# Antibody replacements at the surface of a Crp-like helix-turn-helix domain

The surface covered by this antibody Fv belongs to a Crp-like helix-turn-helix domain protein from Hyphomicrobiales. It is largely helical, combining a hydrophobic patch of leucine, methionine and aromatic side chains with several arginines and adjoining loops.

Target sequence: MHIHERLARWLLMSHDRVDGDEIILTHDFIALMLGVRRPSITTGLHLLEGKKLVRSERGRITIRDRRGLEDFAGEAYGKPEEEYSQLFGPQN

Starting design: VH: EVKLQESGGGLVQPGGSLKLSCATSGFTFEDYNMYWVRQTPEKRLEWVAYIAIFEDRTYYPDTVKGRFTISRDNAKNTLYLQMSRLKSEDTAMYYCARLDLIMGLDYWGQGTTVTVSS VL: DIVLTQSPSSLSASLGDTITITCHASQNVDTLLSWYQQKPGNIPKLLIYKASRLHTGVPSRFSGSGSGTGFTLTISSLQPEDIATYYCQQHRGLSLTFGGGTKLEIK

Structure prediction before any mutation:
Amino acid sequence: MHIHERLARWLLMSHDRVDGDEIILTHDFIALMLGVRRPSITTGLHLLEGKKLVRSERGRITIRDRRGLEDFAGEAYGKPEEEYSQLFGPQN
Amino acid sequence: EVKLQESGGGLVQPGGSLKLSCATSGFTFEDYNMYWVRQTPEKRLEWVAYIAIFEDRTYYPDTVKGRFTISRDNAKNTLYLQMSRLKSEDTAMYYCARLDLIMGLDYWGQGTTVTVSS
Amino acid sequence: DIVLTQSPSSLSASLGDTITITCHASQNVDTLLSWYQQKPGNIPKLLIYKASRLHTGVPSRFSGSGSGTGFTLTISSLQPEDIATYYCQQHRGLSLTFGGGTKLEIK
């Protein structure tokens, strides 16, 4: 469904901006800022977890299968939109 | 290259209205939560509107709630701010800015000036 | 709202100096605190996010630290282009708040 695929795209975008595979944000914060009700985020993350694409814990989401998550998000998701240097600052 | 460009500012009398636009390019606009942030003549920065990517939910601080309306047109990659019943304290430089939940406001537009004066 | 209090409100330093700016949050913001640089006549630019991570293209003489309620921006080896006002900003929720700014001048 549309909302779950968009959630997957957002997770991929966030994954591109962190070191490693962990996104340190709470479900409440994600739901608030993305503009969805908390049960919708919980349901979406449980769906992705059931497909073994992510692991969802208190205050942490771990990307387990990046390629699988890309496939779930649909063909529209391409290369990360951020620069490769968000952590290290070699840009320029 | 990420670009944001505001337009539509100007001089208005108290009680007047303006609609600001923010043209964007260089990123997938529909995937980003967006803010309008203003900088007062005293150089204070404060948010005035937020629009989320899901359900296009919108939020406002009490100072502008009921007077300002944020909206977006994803097909045109454009963000809007409709301002009504303007007050002298709304005088500011208005920026659109893109929110990243990890980075904060990672890119800002060039700003458009709104002056509310009799 | 979460109030951010920056200190000092202004300061004057010499080229090559190291300076420190502090930001105190009235409530816990975890590490969801960013620093912005606004040079005279220009727009704010993101310098540091997650309290301590340098944004793309930011020189390594900038550093940030802190979590919870206390945060510090440090600029070492001051350069002429560092003349700016610096703001901290938290996004622990929708109600973004900014510090009052620190105006840096270089003599």

All structures, and all gains, losses and unchanged outcomes, are computed rather than measured. Numbering is sequential along each chain. Antibody residues are marked VH or VL, and unmarked residues belong to the target. Each trial modifies the reference, meaning the best design so far.

## Trial 1: VH N33Y + VL L54G

VH N33Y + VL L54G is predicted to bind much more weakly than the starting design, which remains the reference. VH Asn33 only grazes Met33 and Leu34, and VL Leu54 makes no lasting contact. Tyrosine may crowd the hydrophobic patch, but the variant cannot be placed reliably and neither replacement is isolated.

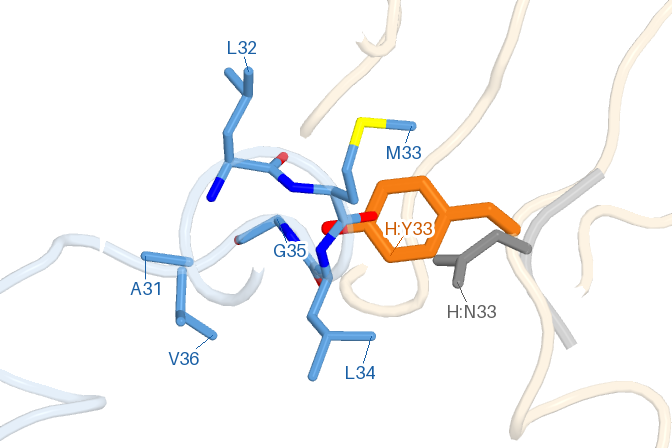
VH N33Y, overlaid on the reference pose near Met33 and Leu34, with the old side chain gray, the new one orange and target residues blue. Dashes in these pictures mark polar contacts in a single prediction; the description keeps to bonds found in a majority of the models.

## Trial 2: VH R57K

VH R57K leaves predicted affinity about the same and is not adopted. Both side chains rest against Gly35, suggesting that either long, basic residue serves at this CDR-H2 position.

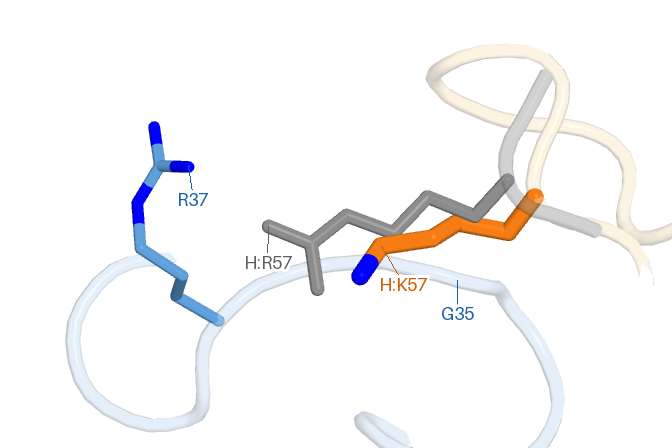
VH R57K beside Gly35 and Arg37.

## Trial 3: VH F27A + VH E30F + VH D31G + VL R92Q

With VH F27A + VH E30F + VH D31G + VL R92Q, predicted affinity falls sharply. In the reference, VH Glu30 and VH Asp31 both form salt bridges with Arg9, whereas VH Phe27 and VL Arg92 have little or no target contact. Losing both carboxylates is a plausible cause, although no dependable model of the complex emerges.

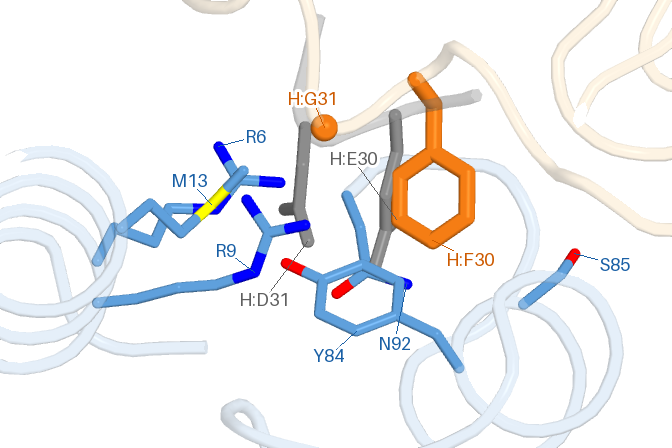
VH E30F + VH D31G near Arg6, Arg9 and Met13.

## Trial 4: VL G93Q

VL G93Q is predicted to improve binding and enters the reference. The CDR-L3 glycine brushes Phe29, Leu32 and Met33, while glutamine brushes only Phe29. These contacts do not explain the gain.

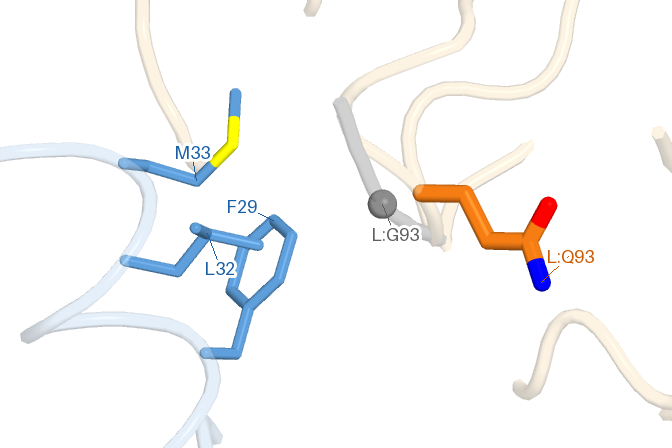
VL G93Q with Phe29, Leu32 and Met33.

## Trial 5: VH A52Q

VH A52Q is predicted to impair binding severely. Alanine sits against Leu34; glutamine keeps that contact, reaches Gly35 and hydrogen-bonds to the Leu32 backbone. Although further contacts form elsewhere, packing is lost between VH Tyr50 and Met33, VH Arg57 and Gly35, and VH Leu101 and Leu25. The larger side chain probably disturbs a close fit that added hydrogen bonds cannot make up for.

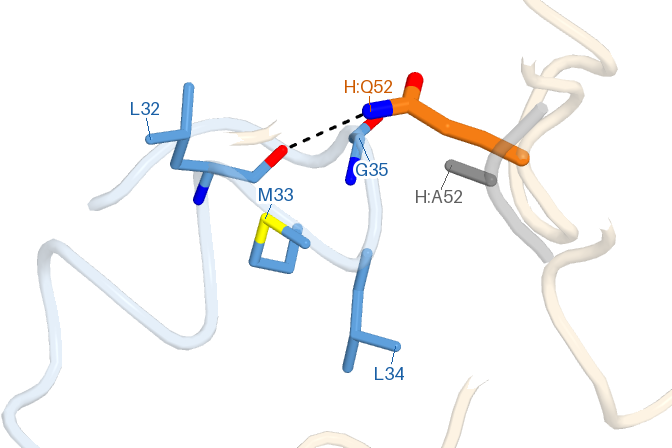
VH A52Q alongside Leu32, Met33, Leu34 and Gly35.

## Trial 6: VH Y50F + VH A52G

The variant with VH Y50F + VH A52G is predicted to bind far worse. It lacks both the tyrosine hydroxyl that bonds to the Met33 backbone and the alanine methyl that meets Leu34. Either loss could matter, and the variant's orientation on the target is uncertain.

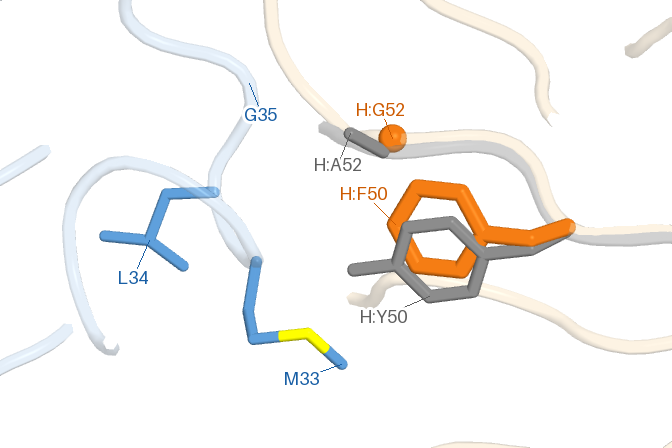
VH Y50F + VH A52G, overlaid on the reference pose near Met33, Leu34 and Gly35.

## Trial 7: VH L99F + VH M103E + VL D30N + VL Y49F

Predicted affinity rises with VH L99F + VH M103E + VL D30N + VL Y49F, and all four are carried forward. In CDR-H3, VH Phe99 packs against Met33, which leucine scarcely reaches. VH Glu103 keeps methionine's contact with Arg17 and adds a salt bridge. VH Asp106 also pairs with Arg17, and VH Leu101 gains Ile30.

VL position 30 still lacks stable contact, and VL framework position 49 still only skims Arg17. Fuller packing and charge pairing in CDR-H3 are thus the likelier explanation, though no replacement can be credited alone.

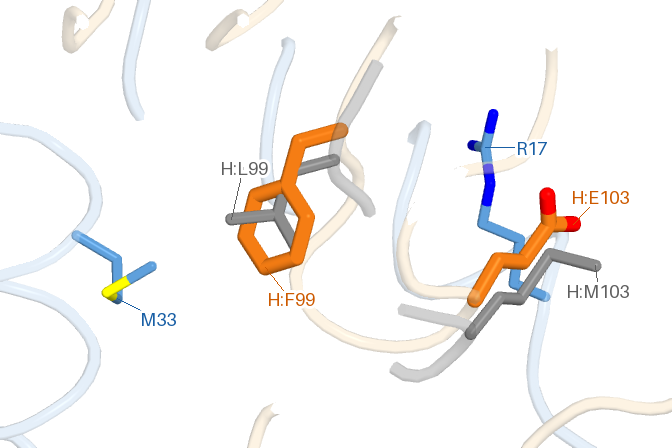
VH M103E + VH L99F with Arg17 and Met33.

## Trial 8: VH D106S + VL F49L + VL R92F + VL L94A

VH D106S + VL F49L + VL R92F + VL L94A is predicted to bind much more weakly than the new reference. Arg17 loses its salt bridge to VH Asp106 and its faint contact with VL Phe49. VL Ala94 retains Met33 but no longer reaches Leu32, while VL position 92 stays marginal to Phe29. The lost charge pairing and hydrophobic coverage may outweigh new contacts elsewhere.

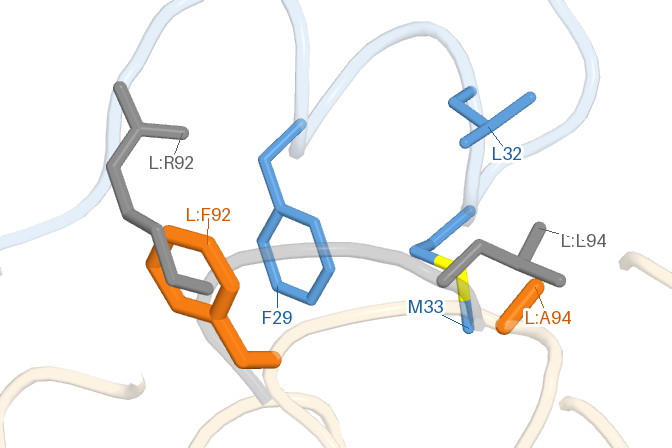
VL L94A + VL R92F near Phe29, Leu32 and Met33.

## Trial 9: VH N33P + VH I53A

VH N33P + VH I53A is predicted to bind more tightly and becomes the reference. VH Pro33 only grazes Met33. VH Ala53 keeps its backbone hydrogen bond to Arg6 and trades isoleucine's packing on Leu34 for a backbone-to-backbone bond with that residue.

VH Ala52 loses its Leu34 contact, but VH Phe54 gains Leu7 and a backbone bond to Arg6, and VH Arg57 bonds to the Val36 backbone. The smaller side chain may let CDR-H2 settle closer, and proline may stiffen CDR-H1, but their contributions are not separated.

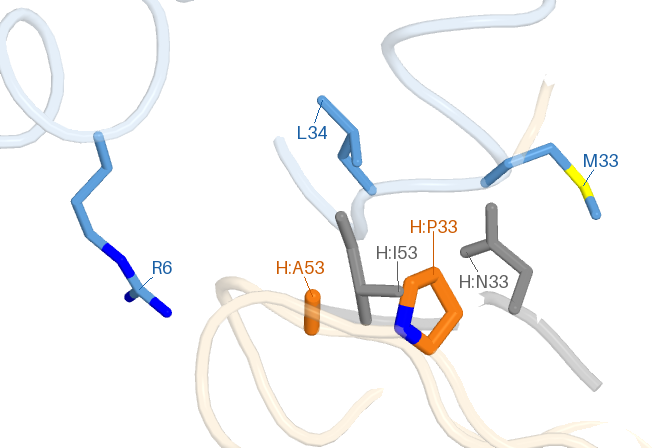
VH I53A + VH N33P with Arg6, Met33 and Leu34.

## Trial 10: VH E30R + VH Y32T + VH Y35F + VH Y59P

Together, VH E30R + VH Y32T + VH Y35F + VH Y59P are predicted to impair binding greatly. VH Arg30 keeps the backbone bond to Arg6 but forfeits the Arg9 salt bridge. VH Thr32 loses Met13 and Arg17, and VH Pro59 loses Leu32. New contacts, including VH Phe35 against Met33, apparently cannot offset the charge reversal and the missing aromatic rings.

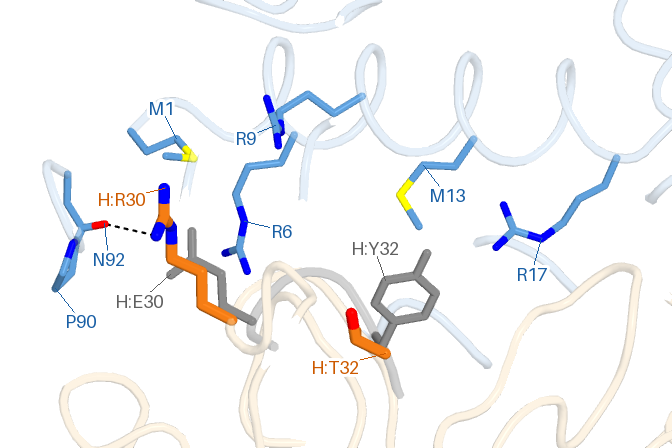
VH E30R + VH Y32T near Arg6, Arg9, Met13 and Arg17.

## Trial 11: VH L101N + VL H91V

Predicted affinity falls steeply with VH L101N + VL H91V. VH Leu101 nestles among Trp10, Leu25, Phe29, Ile30 and Met33; asparagine keeps only Trp10 and Met33 and hydrogen-bonds to Ser14. VL Val91 loses histidine's light touch on Phe29, and the antibody shifts on the target. A polar amide probably suits this hydrophobic site poorly, though the VL replacement may also contribute.

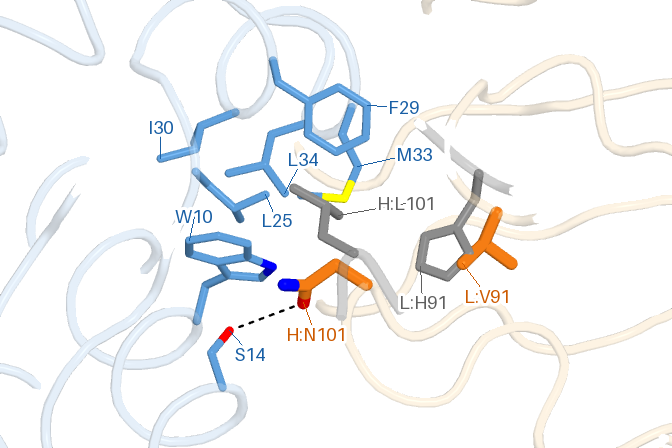
VH L101N + VL H91V with Trp10, Ser14, Leu25, Phe29, Ile30 and Met33.

## Trial 12: VH D31Y + VL Q93Y

VH D31Y + VL Q93Y is predicted to bind far worse. It removes an aspartate that pairs with Arg9 and lies against Met13, along with the glutamine adopted in trial 4. Either could be responsible, and the tyrosines' contacts cannot be modelled with confidence.

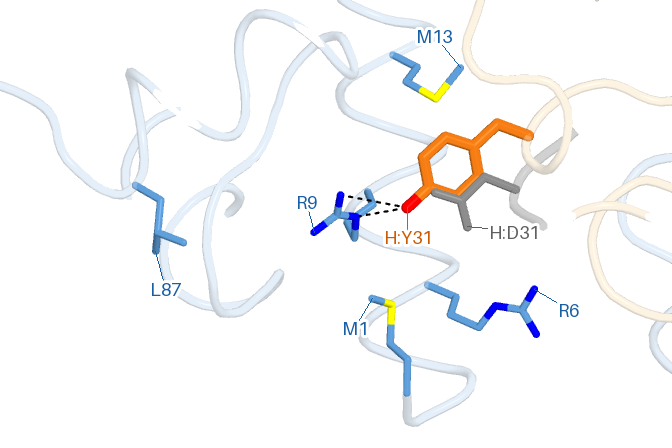
VH D31Y near Arg6, Arg9 and Met13.

## Trial 13: VL L94F

VL L94F alone causes a large fall in predicted affinity. Phenylalanine contacts Leu32 and Met33 as leucine does, but among other rearrangements VH Tyr59 leaves Leu32 and VH Arg57 loses its bond to Val36. The ring may be too bulky for this part of the patch.

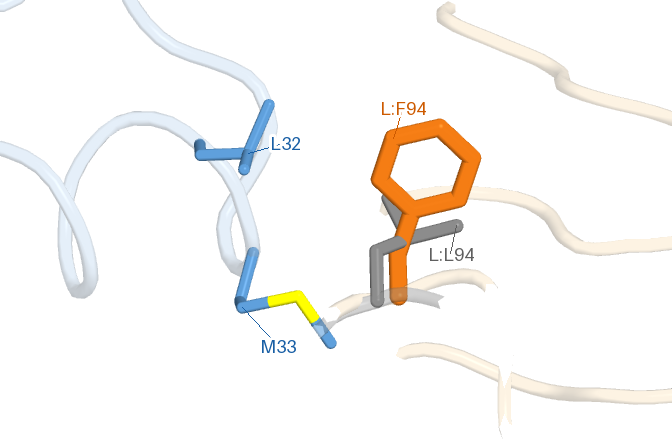
VL L94F beside Leu32 and Met33.

## Trial 14: VL H91L

With VL H91L, the antibody is predicted to bind more weakly. Both residues scarcely reach Phe29, but VL Leu32 loses its packing against the target's Leu25. Histidine may therefore act indirectly by positioning neighbouring residues, which would also fit trial 11.

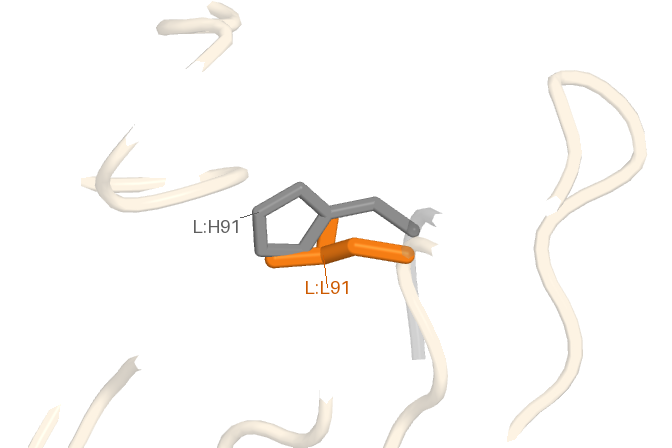
VL H91L, with no target residue close enough to be drawn.

## Trial 15: VH E103P

VH E103P is predicted to impair binding, so the reference stands. Proline still lies against Arg17 but cannot form the salt bridge. Arg17 also loses its hydrogen bond with VH Tyr32 and its packing with VH Asp100, suggesting that both charge and loop shape matter.

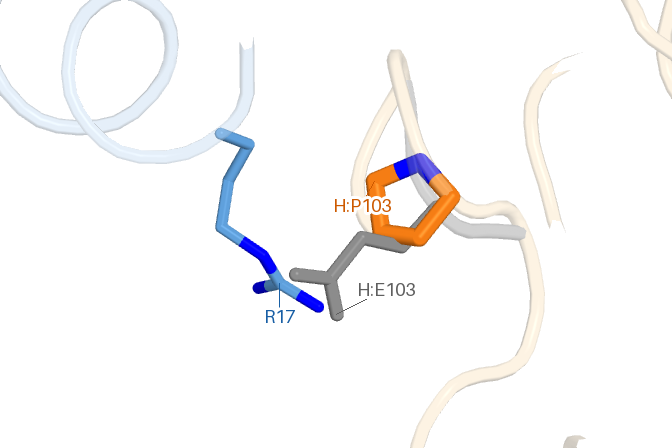
VH E103P beside Arg17.

## The best design and what the target favors

The best design is that of trial 9, predicted to bind far more tightly than the start, with a confidently modelled interface. It carries VH N33P + VH I53A + VH L99F + VH M103E + VL D30N + VL Y49F + VL G93Q.

Final design: VH: EVKLQESGGGLVQPGGSLKLSCATSGFTFEDYPMYWVRQTPEKRLEWVAYIAAFEDRTYYPDTVKGRFTISRDNAKNTLYLQMSRLKSEDTAMYYCARFDLIEGLDYWGQGTTVTVSS VL: DIVLTQSPSSLSASLGDTITITCHASQNVNTLLSWYQQKPGNIPKLLIFKASRLHTGVPSRFSGSGSGTGFTLTISSLQPEDIATYYCQQHRQLSLTFGGGTKLEIK

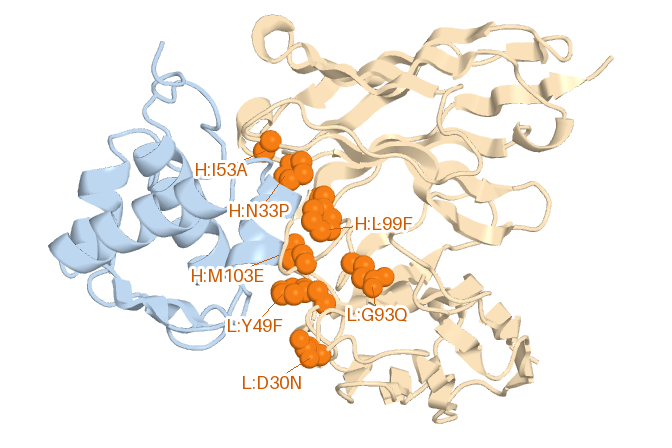
The final complex, with the target pale blue, the antibody pale orange and side chains that differ from the start as orange spheres.

The predictions favor a hydrophobic center flanked by acidic residues. VH Leu101 fills the site around Trp10 and Phe29, VH Phe54 covers Leu34 and its neighbours, and VH Tyr50, VH Phe99 and VL Leu94 surround Met33. Carboxylates at VH positions 30 and 31 pair with Arg9, while those at VH positions 100, 103 and 106 join VH Tyr32 around Arg17.

They also favor alanine at VH position 52 and, as a pair, VH Pro33 and VH Ala53, with CDR-H2 bonding to the target backbone. VL His91 and VL Gln93 are preferred despite little direct contact, and VH position 57 accepts lysine as well as arginine in the starting design.

The clearest replacements to avoid for predicted binding are glutamine at VH position 52, proline at VH position 103, leucine at VL position 91 and phenylalanine at VL position 94. Combined replacements also argue, less directly, against removing the CDR-H1 acids or making VH position 101 polar.